Student: The target is acyl-CoA-binding protein from Cytophagia, with this sequence: MSLQDTFENAVKSAHSLNDRPSNDNLLKMYGLYKQATEGDNNEEPPGGFDFKAAAKHNAWKKLEGTSKEDAMTQYIDLIEQLKSA

The starting minibinder is: STARELIDELTDELRREAERVLRRSGNSELLREAFEELLRRSRREFDEIREYFRRVKGVPDDANSPELRAVLRSKARIGLESLEDIDSLWNDQ

In silico complex, binder last:
Amino acid sequence: MSLQDTFENAVKSAHSLNDRPSNDNLLKMYGLYKQATEGDNNEEPPGGFDFKAAAKHNAWKKLEGTSKEDAMTQYIDLIEQLKSA
Amino acid sequence: STARELIDELTDELRREAERVLRRSGNSELLREAFEELLRRSRREFDEIREYFRRVKGVPDDANSPELRAVLRSKARIGLESLEDIDSLWNDQ
């Protein structure tokens, strides 16, 4: 099974987790998903009053320089950790 | 009484709510980083609104302007609502 296929399966698994992950893990999941699918975050920061969008933007921006393949691997590992918790 | 005083009060309110959210989120480091940066930007945007009213609408810093106060409070409300919505991160996955 390819890395891409394994990643796509992990994304499906994320939608069926039994317990809500912590907000830290949710932000890591979001950032890694975006880095894996779109690469570095080149979006402008959100406006001064959207705290949820700022958290998401920051979680992705902190992964700048991580290859798409490394982000896929880190996402898969995170989902496996969350499934076994 | 002043626009600056109102901005201080609204910024403090946003900070207090951000701290409440951080505590119930296990003091997430990712949230703290983002929230601190956005609180700085919120303050800058409040100050830009005040300066716009001063220069363009002729509202001095010490004037009681219902329109300025309404705009500042509306922005703060957006921020407070966004903070209350943080738990919907799960729905974004």

Tutor: All structures and binding effects discussed here are computed predictions, and none is a measurement.

Student: What does L30T+L39F+F46L do to the binder?

Tutor: At the start, L30 rests against the target's L27 and K62, L39 against its F51, and F46 against its F49. The predicted effect is strongly negative. T30 hydrogen-bonds to target K62 and, through its backbone, to N58, but leaves L27, while F39 and L46 keep the old partners. Lost hydrophobic cover on L27 may matter, though three simultaneous changes obscure the cause.

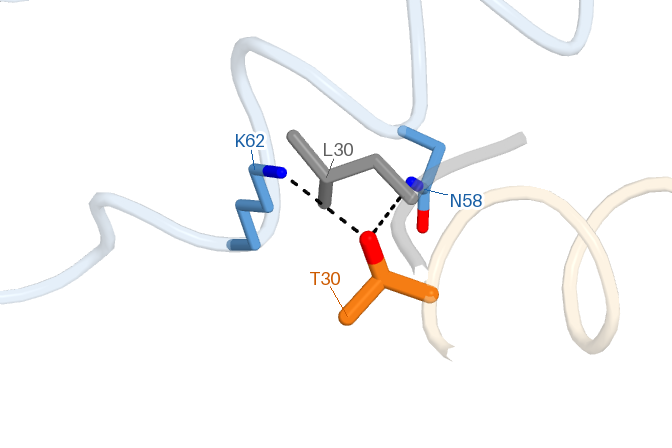
L30T beside target N58 and K62, with the old binder laid onto the new pose, the old side chain gray, the new one orange and target residues blue. Each close-up shows one of several predicted models, with close polar atoms joined by dashes; the text follows the consensus of the predictions, so the two can differ.

Student: How about L38G, in the binder's second helix?

Tutor: L38 lies against the target's G48, F49 and D50, all in a loop, and against F51 and A54 just beyond. Here the predicted effect is positive, and this becomes the parent sequence. G38 only grazes target G48 and F51. Fewer contacts hardly explain a gain, but a bulky hydrocarbon may be a poor neighbor for the loop's polar backbone.

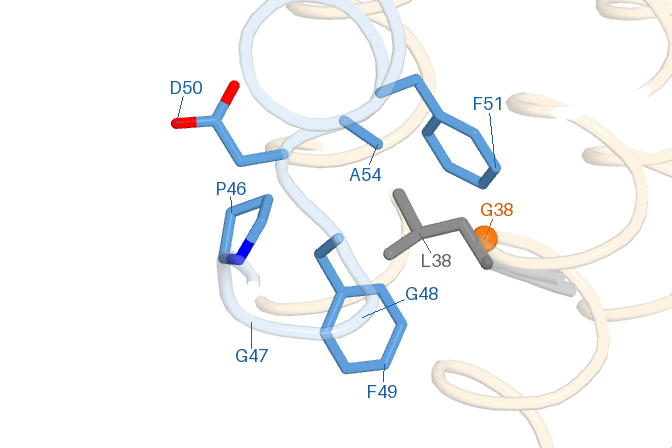
L38G beside target residues P46 through F51, and A54.

Student: And I78E, in the third helix?

Tutor: I78 only brushes the target's F49. The predicted effect is neutral, so the parent sequence stays. E78 is just as marginal, which suggests that this position is peripheral enough to accept a charge.

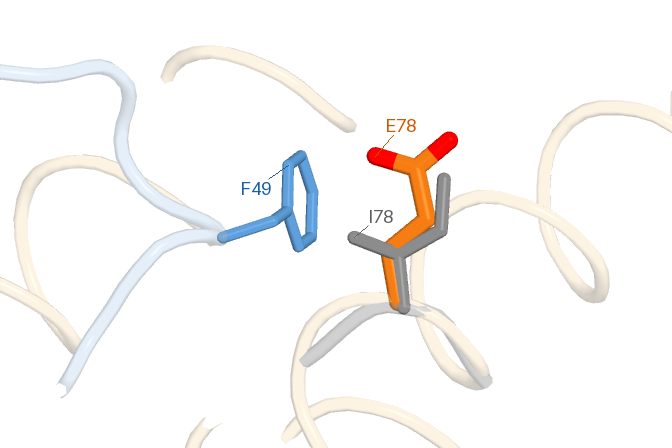
I78E near target F49.

Student: What happens with S42L?

Tutor: S42, in the second helix, sits against the target's F49. The change has a negative predicted effect and is dropped. L42 reaches target G48, F49 and F51, but the binder's L14 loses its hold on F49. The larger side chain may disturb how that ring settles among the helices.

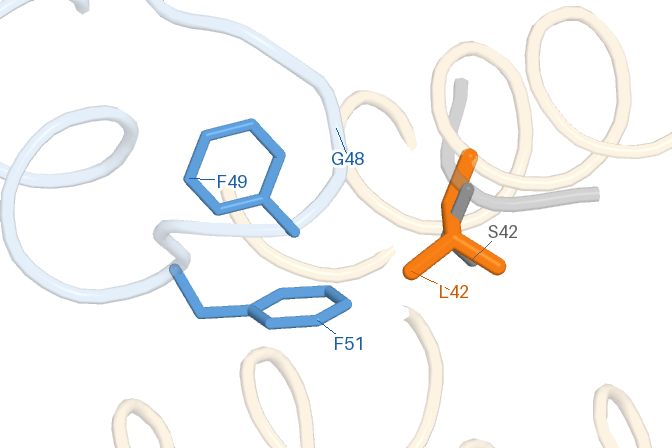
S42L with target G48, F49 and F51.

Student: Next is S25F+L30S+S42T.

Tutor: S25 hydrogen-bonds to the target's N23, L30 lies along its L27, K28 and K62, and S42 meets its F49. Together they have a strongly negative predicted effect. F25 touches N23 without the hydrogen bond, and S30 scarcely reaches target N58 and K62. T42 gains a bond to the F49 backbone, but binder L14 again leaves F49. Any of these losses could contribute.

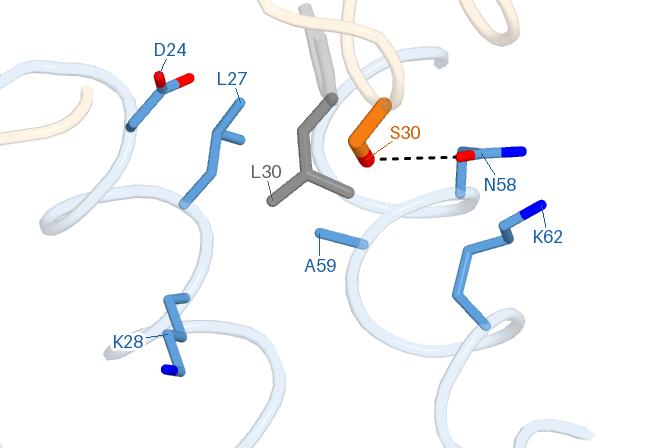
L30S amid target D24, L27, K28, N58, A59 and K62.

Student: What about F35L+S42A+W90Y?

Tutor: F35 contacts the target's F51, S42 its F49, and W90 spreads across its L17, R20, P21 and L26. The predicted effect is negative. L35 and A42 keep their partners, but Y90 no longer reaches L17, and binder L14 loses F49. All three side chains shrink, so a looser fit is plausible, though none can be singled out.

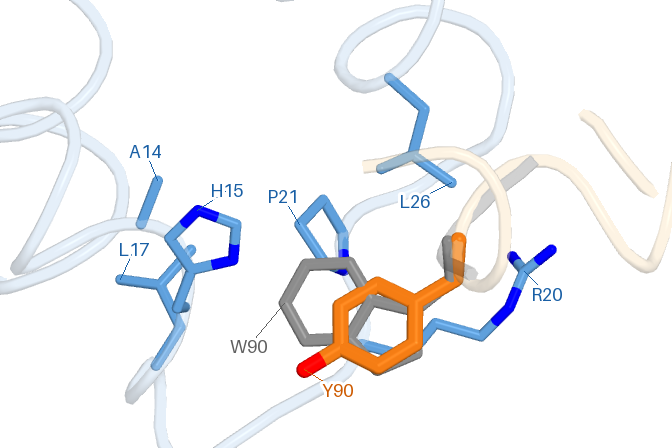
W90Y with target A14, H15, L17, R20, P21 and L26.

Student: How does S82Q+L83D+D92E fare?

Tutor: S82 hydrogen-bonds to the target's D50 and to the backbone of F51 and K52. L83 leans on F51, and D92 forms salt bridges with target K52 and K56. This step's predicted effect is strongly negative. Q82 makes only glancing contacts, D83 has no lasting partner, and E92 keeps just the K56 bridge. The combination probably strips away both precise polar bonds and hydrophobic cover for F51.

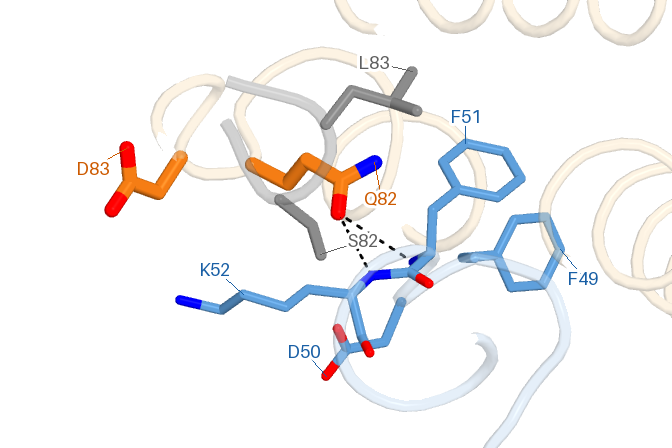
S82Q and L83D beside target F49, D50, F51 and K52.

Student: And E33D+S42F+F46W?

Tutor: E33 forms a salt bridge with the target's K62, while S42 and F46 both touch its F49. Again the predicted effect is strongly negative. D33 keeps the bridge and F42 reaches target G48, F49 and F51, but W46 hardly meets F49. Binder L14 loses F49 too, and S82 loses its bonds to target D50 and K52. Two enlarged side chains may crowd the loop.

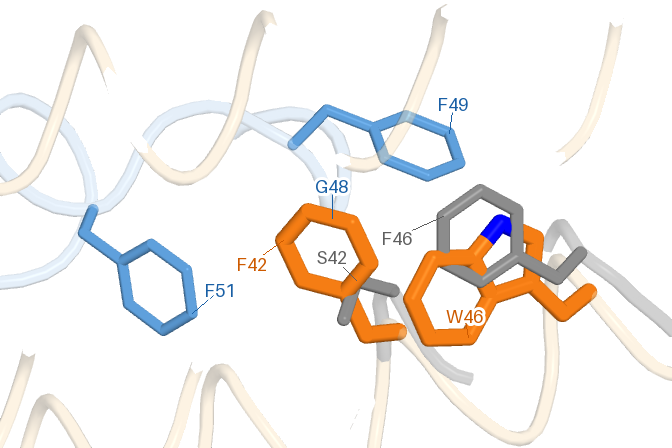
S42F and F46W with target G48, F49 and F51.

Student: What comes of E33D+L83F+I86E?

Tutor: E33 pairs with the target's K62, L83 touches its F51, and I86 lies against its K52. The result is a strongly negative predicted effect. D33 and F83 retain their partners, while E86 leaves K52 and bonds through its backbone to target R20. Binder L30 also slips off target L27 and K28, so the disturbance seems to spread, though its source is unclear.

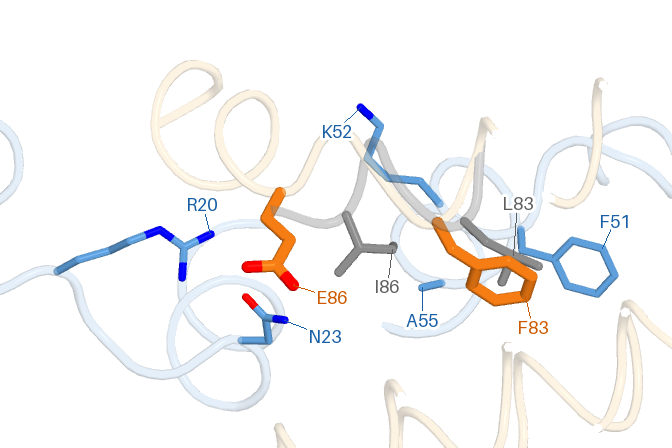
I86E and L83F among target R20, N23, F51, K52 and A55.

Student: What does S42E do?

Tutor: It replaces the serine resting on the target's F49, and the predicted effect is negative. E42 touches target G48 and hydrogen-bonds to the F49 backbone, but neither it nor binder L14 now lies against F49. Since leucine also does worse than serine here, size seems a likelier problem than charge.

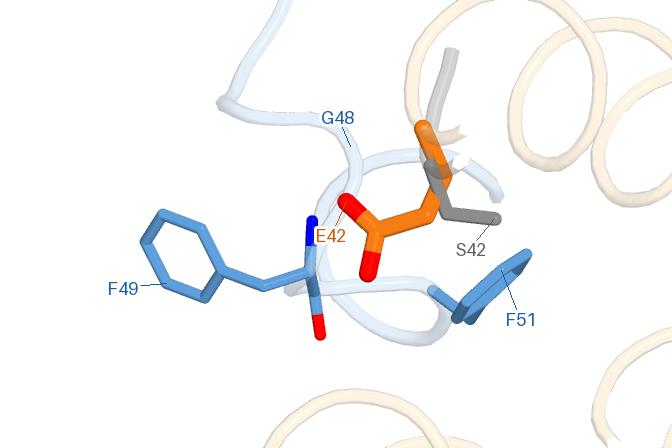
S42E with target G48, F49 and F51.

Student: How about F46I+K75Y+S82Y?

Tutor: F46 and K75 flank the target's F49, and S82 supplies hydrogen bonds to its D50, F51 and K52. The predicted effect is strongly negative. I46 loses steady contact, Y75 stays on F49, and Y82 lies across target F49, D50 and F51 without the serine's bonds. As with glutamine, a long side chain may not fit position 82, but neither is tested alone.

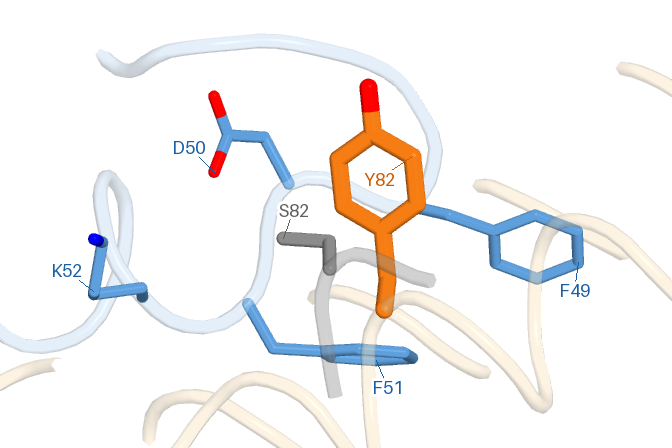
S82Y beside target F49, D50, F51 and K52.

Student: And I86E by itself?

Tutor: I86 lies against the target's K52. Even alone, the change has a strongly negative predicted effect. E86 makes a backbone hydrogen bond to target R20 but no salt bridge with K52, and binder D85 loses its own bridge to that lysine. The isoleucine probably supports the lysine's hydrocarbon stem, positioning its charged tip. An acid near a lysine does not guarantee a pairing.

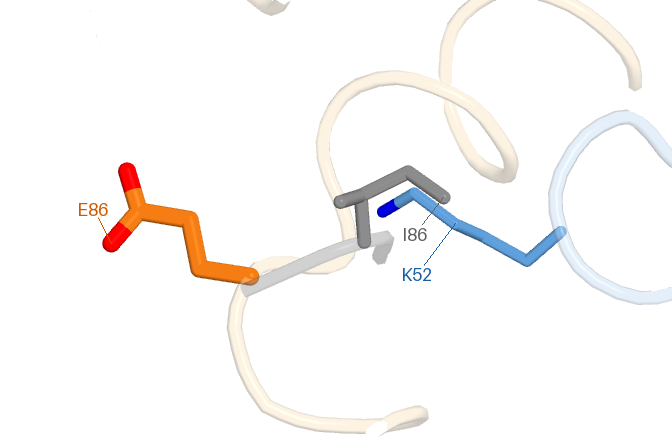
I86E near target K52, with the old binder laid onto the new pose.

Student: What happens with G38E+E48A+A63G?

Tutor: G38 just skims the target's G48 and F51, and the binder's E48 and A63 have no lasting target contact. The predicted effect is positive, and all three changes enter the parent sequence. E38 nestles against target P46, G48, D50, F51 and A54, and hydrogen-bonds to the backbone of G48, F49 and D50. A carboxylate suits a loop's exposed amide groups, so E38 is the likeliest contributor. Still, binder A48 and G63, though they remain away from the target, could help indirectly.

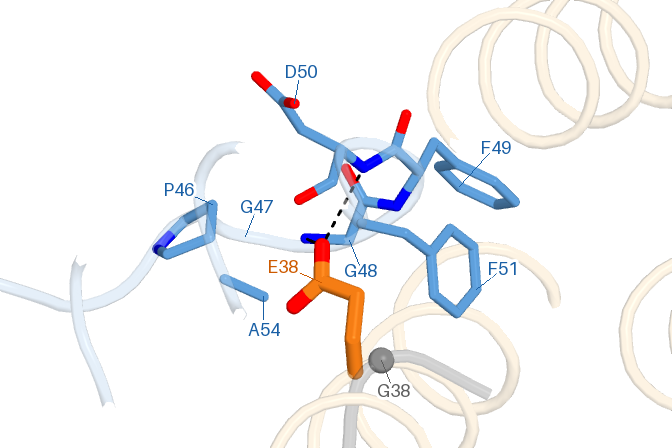
G38E beside target residues P46 through F51, and A54.

Student: What about E38F?

Tutor: E38 holds those three backbone bonds to the target's loop. Replacing it has a strongly negative predicted effect. F38 touches target F49, D50 and F51, but its ring cannot replace the bonds. Leucine's showing against glycine fits the same inference: hydrophobic bulk suits this spot poorly.

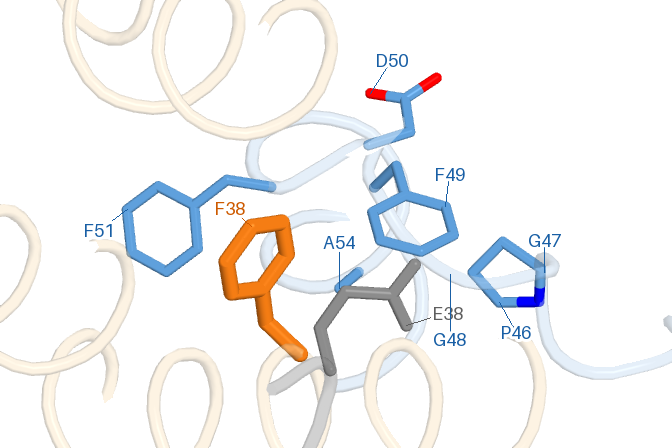
E38F beside target residues P46 through F51, and A54.

Student: And L14R, in the first helix?

Tutor: L14 rests on the target's F49. The predicted effect of arginine there is strongly negative. R14 touches target F49 and F51, but binder E38 loses its bond to the G48 backbone and S42 its bond to the F49 backbone. A long, charged side chain in these hydrophobic surroundings probably shifts the loop.

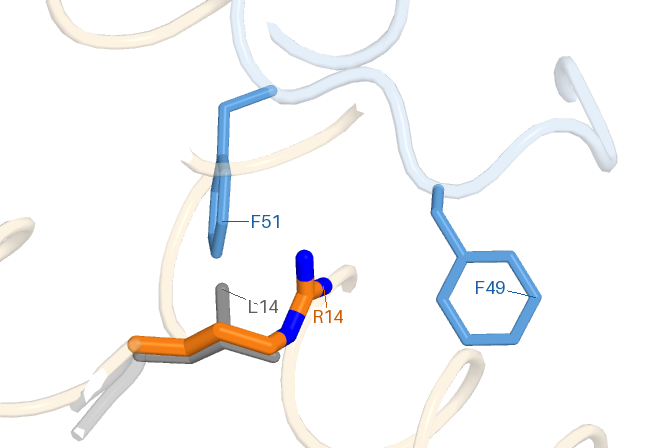
L14R with target F49 and F51.

Student: How does F46A fare?

Tutor: F46 also lies against the target's F49. The predicted effect is neutral, and the parent sequence keeps F46. A46 makes only faint contact, so the phenylalanine seems dispensable, perhaps because other binder residues still surround F49. That also cautions against blaming position 46 for the earlier combined steps.

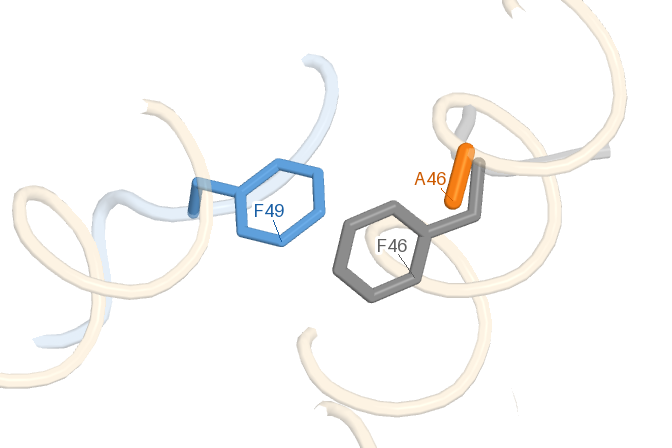
F46A near target F49.

Student: What does L30F+R41K+S42Q do?

Tutor: L30 now touches the target's A59 and K62. R41 lies on its P45 and bonds to the P46 backbone, while S42 touches F49 and bonds to its backbone. The predicted effect is strongly negative. F30 contacts target L27, K28 and K62, K41 keeps the bond but leaves P45, and Q42 touches F49 and F51 without the serine's bond. Binder L14 loses F49, and E38 its bond to G48. Crowding at position 42 would fit, though the changes are not separated.

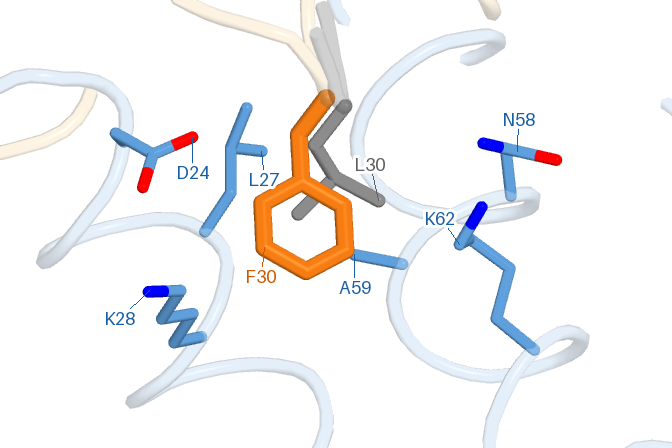
L30F amid target D24, L27, K28, N58, A59 and K62.

Student: Which design comes out best overall?

Tutor: The one carrying L38E+E48A+A63G relative to the start, reached by way of glycine at 38. Its predicted interface is confident, and the overall predicted effect is strongly positive. Its sequence is: STARELIDELTDELRREAERVLRRSGNSELLREAFEEELRRSRREFDAIREYFRRVKGVPDDGNSPELRAVLRSKARIGLESLEDIDSLWNDQ

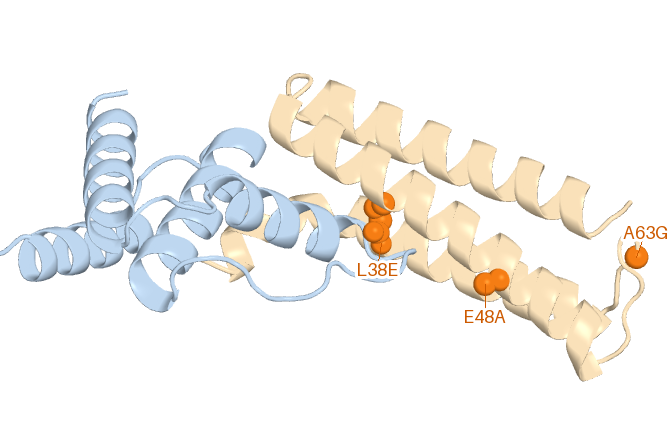
The whole final complex, with the target pale blue, the binder pale orange and side chains that differ from the start as orange spheres.

Student: So what does this target want from a binder?

Tutor: The predictions favor a close fit around the target's stretch from P45 to K52. On the binder, that means glutamate at 38 to bond with the loop backbone, a small serine at 42, and leucine at 14 against target F49. They also favor hydrophobic I86 against target K52, with acidic D85 and D92 pairing with that lysine.

Other contacts have less direct support, since they change only in combinations. F35, L39 and L83 surround target F51, S82 bonds to its backbone, L30 and E33 meet target K62, and W90 covers target P21 and L26. Position 78 tolerates glutamate, and 46 tolerates alanine.

The predictions argue against hydrophobic bulk at 38, larger side chains at 42 and probably 82, arginine at 14 and glutamate at 86. They favor keeping the fit around F49 and K52 over simply touching more of the target.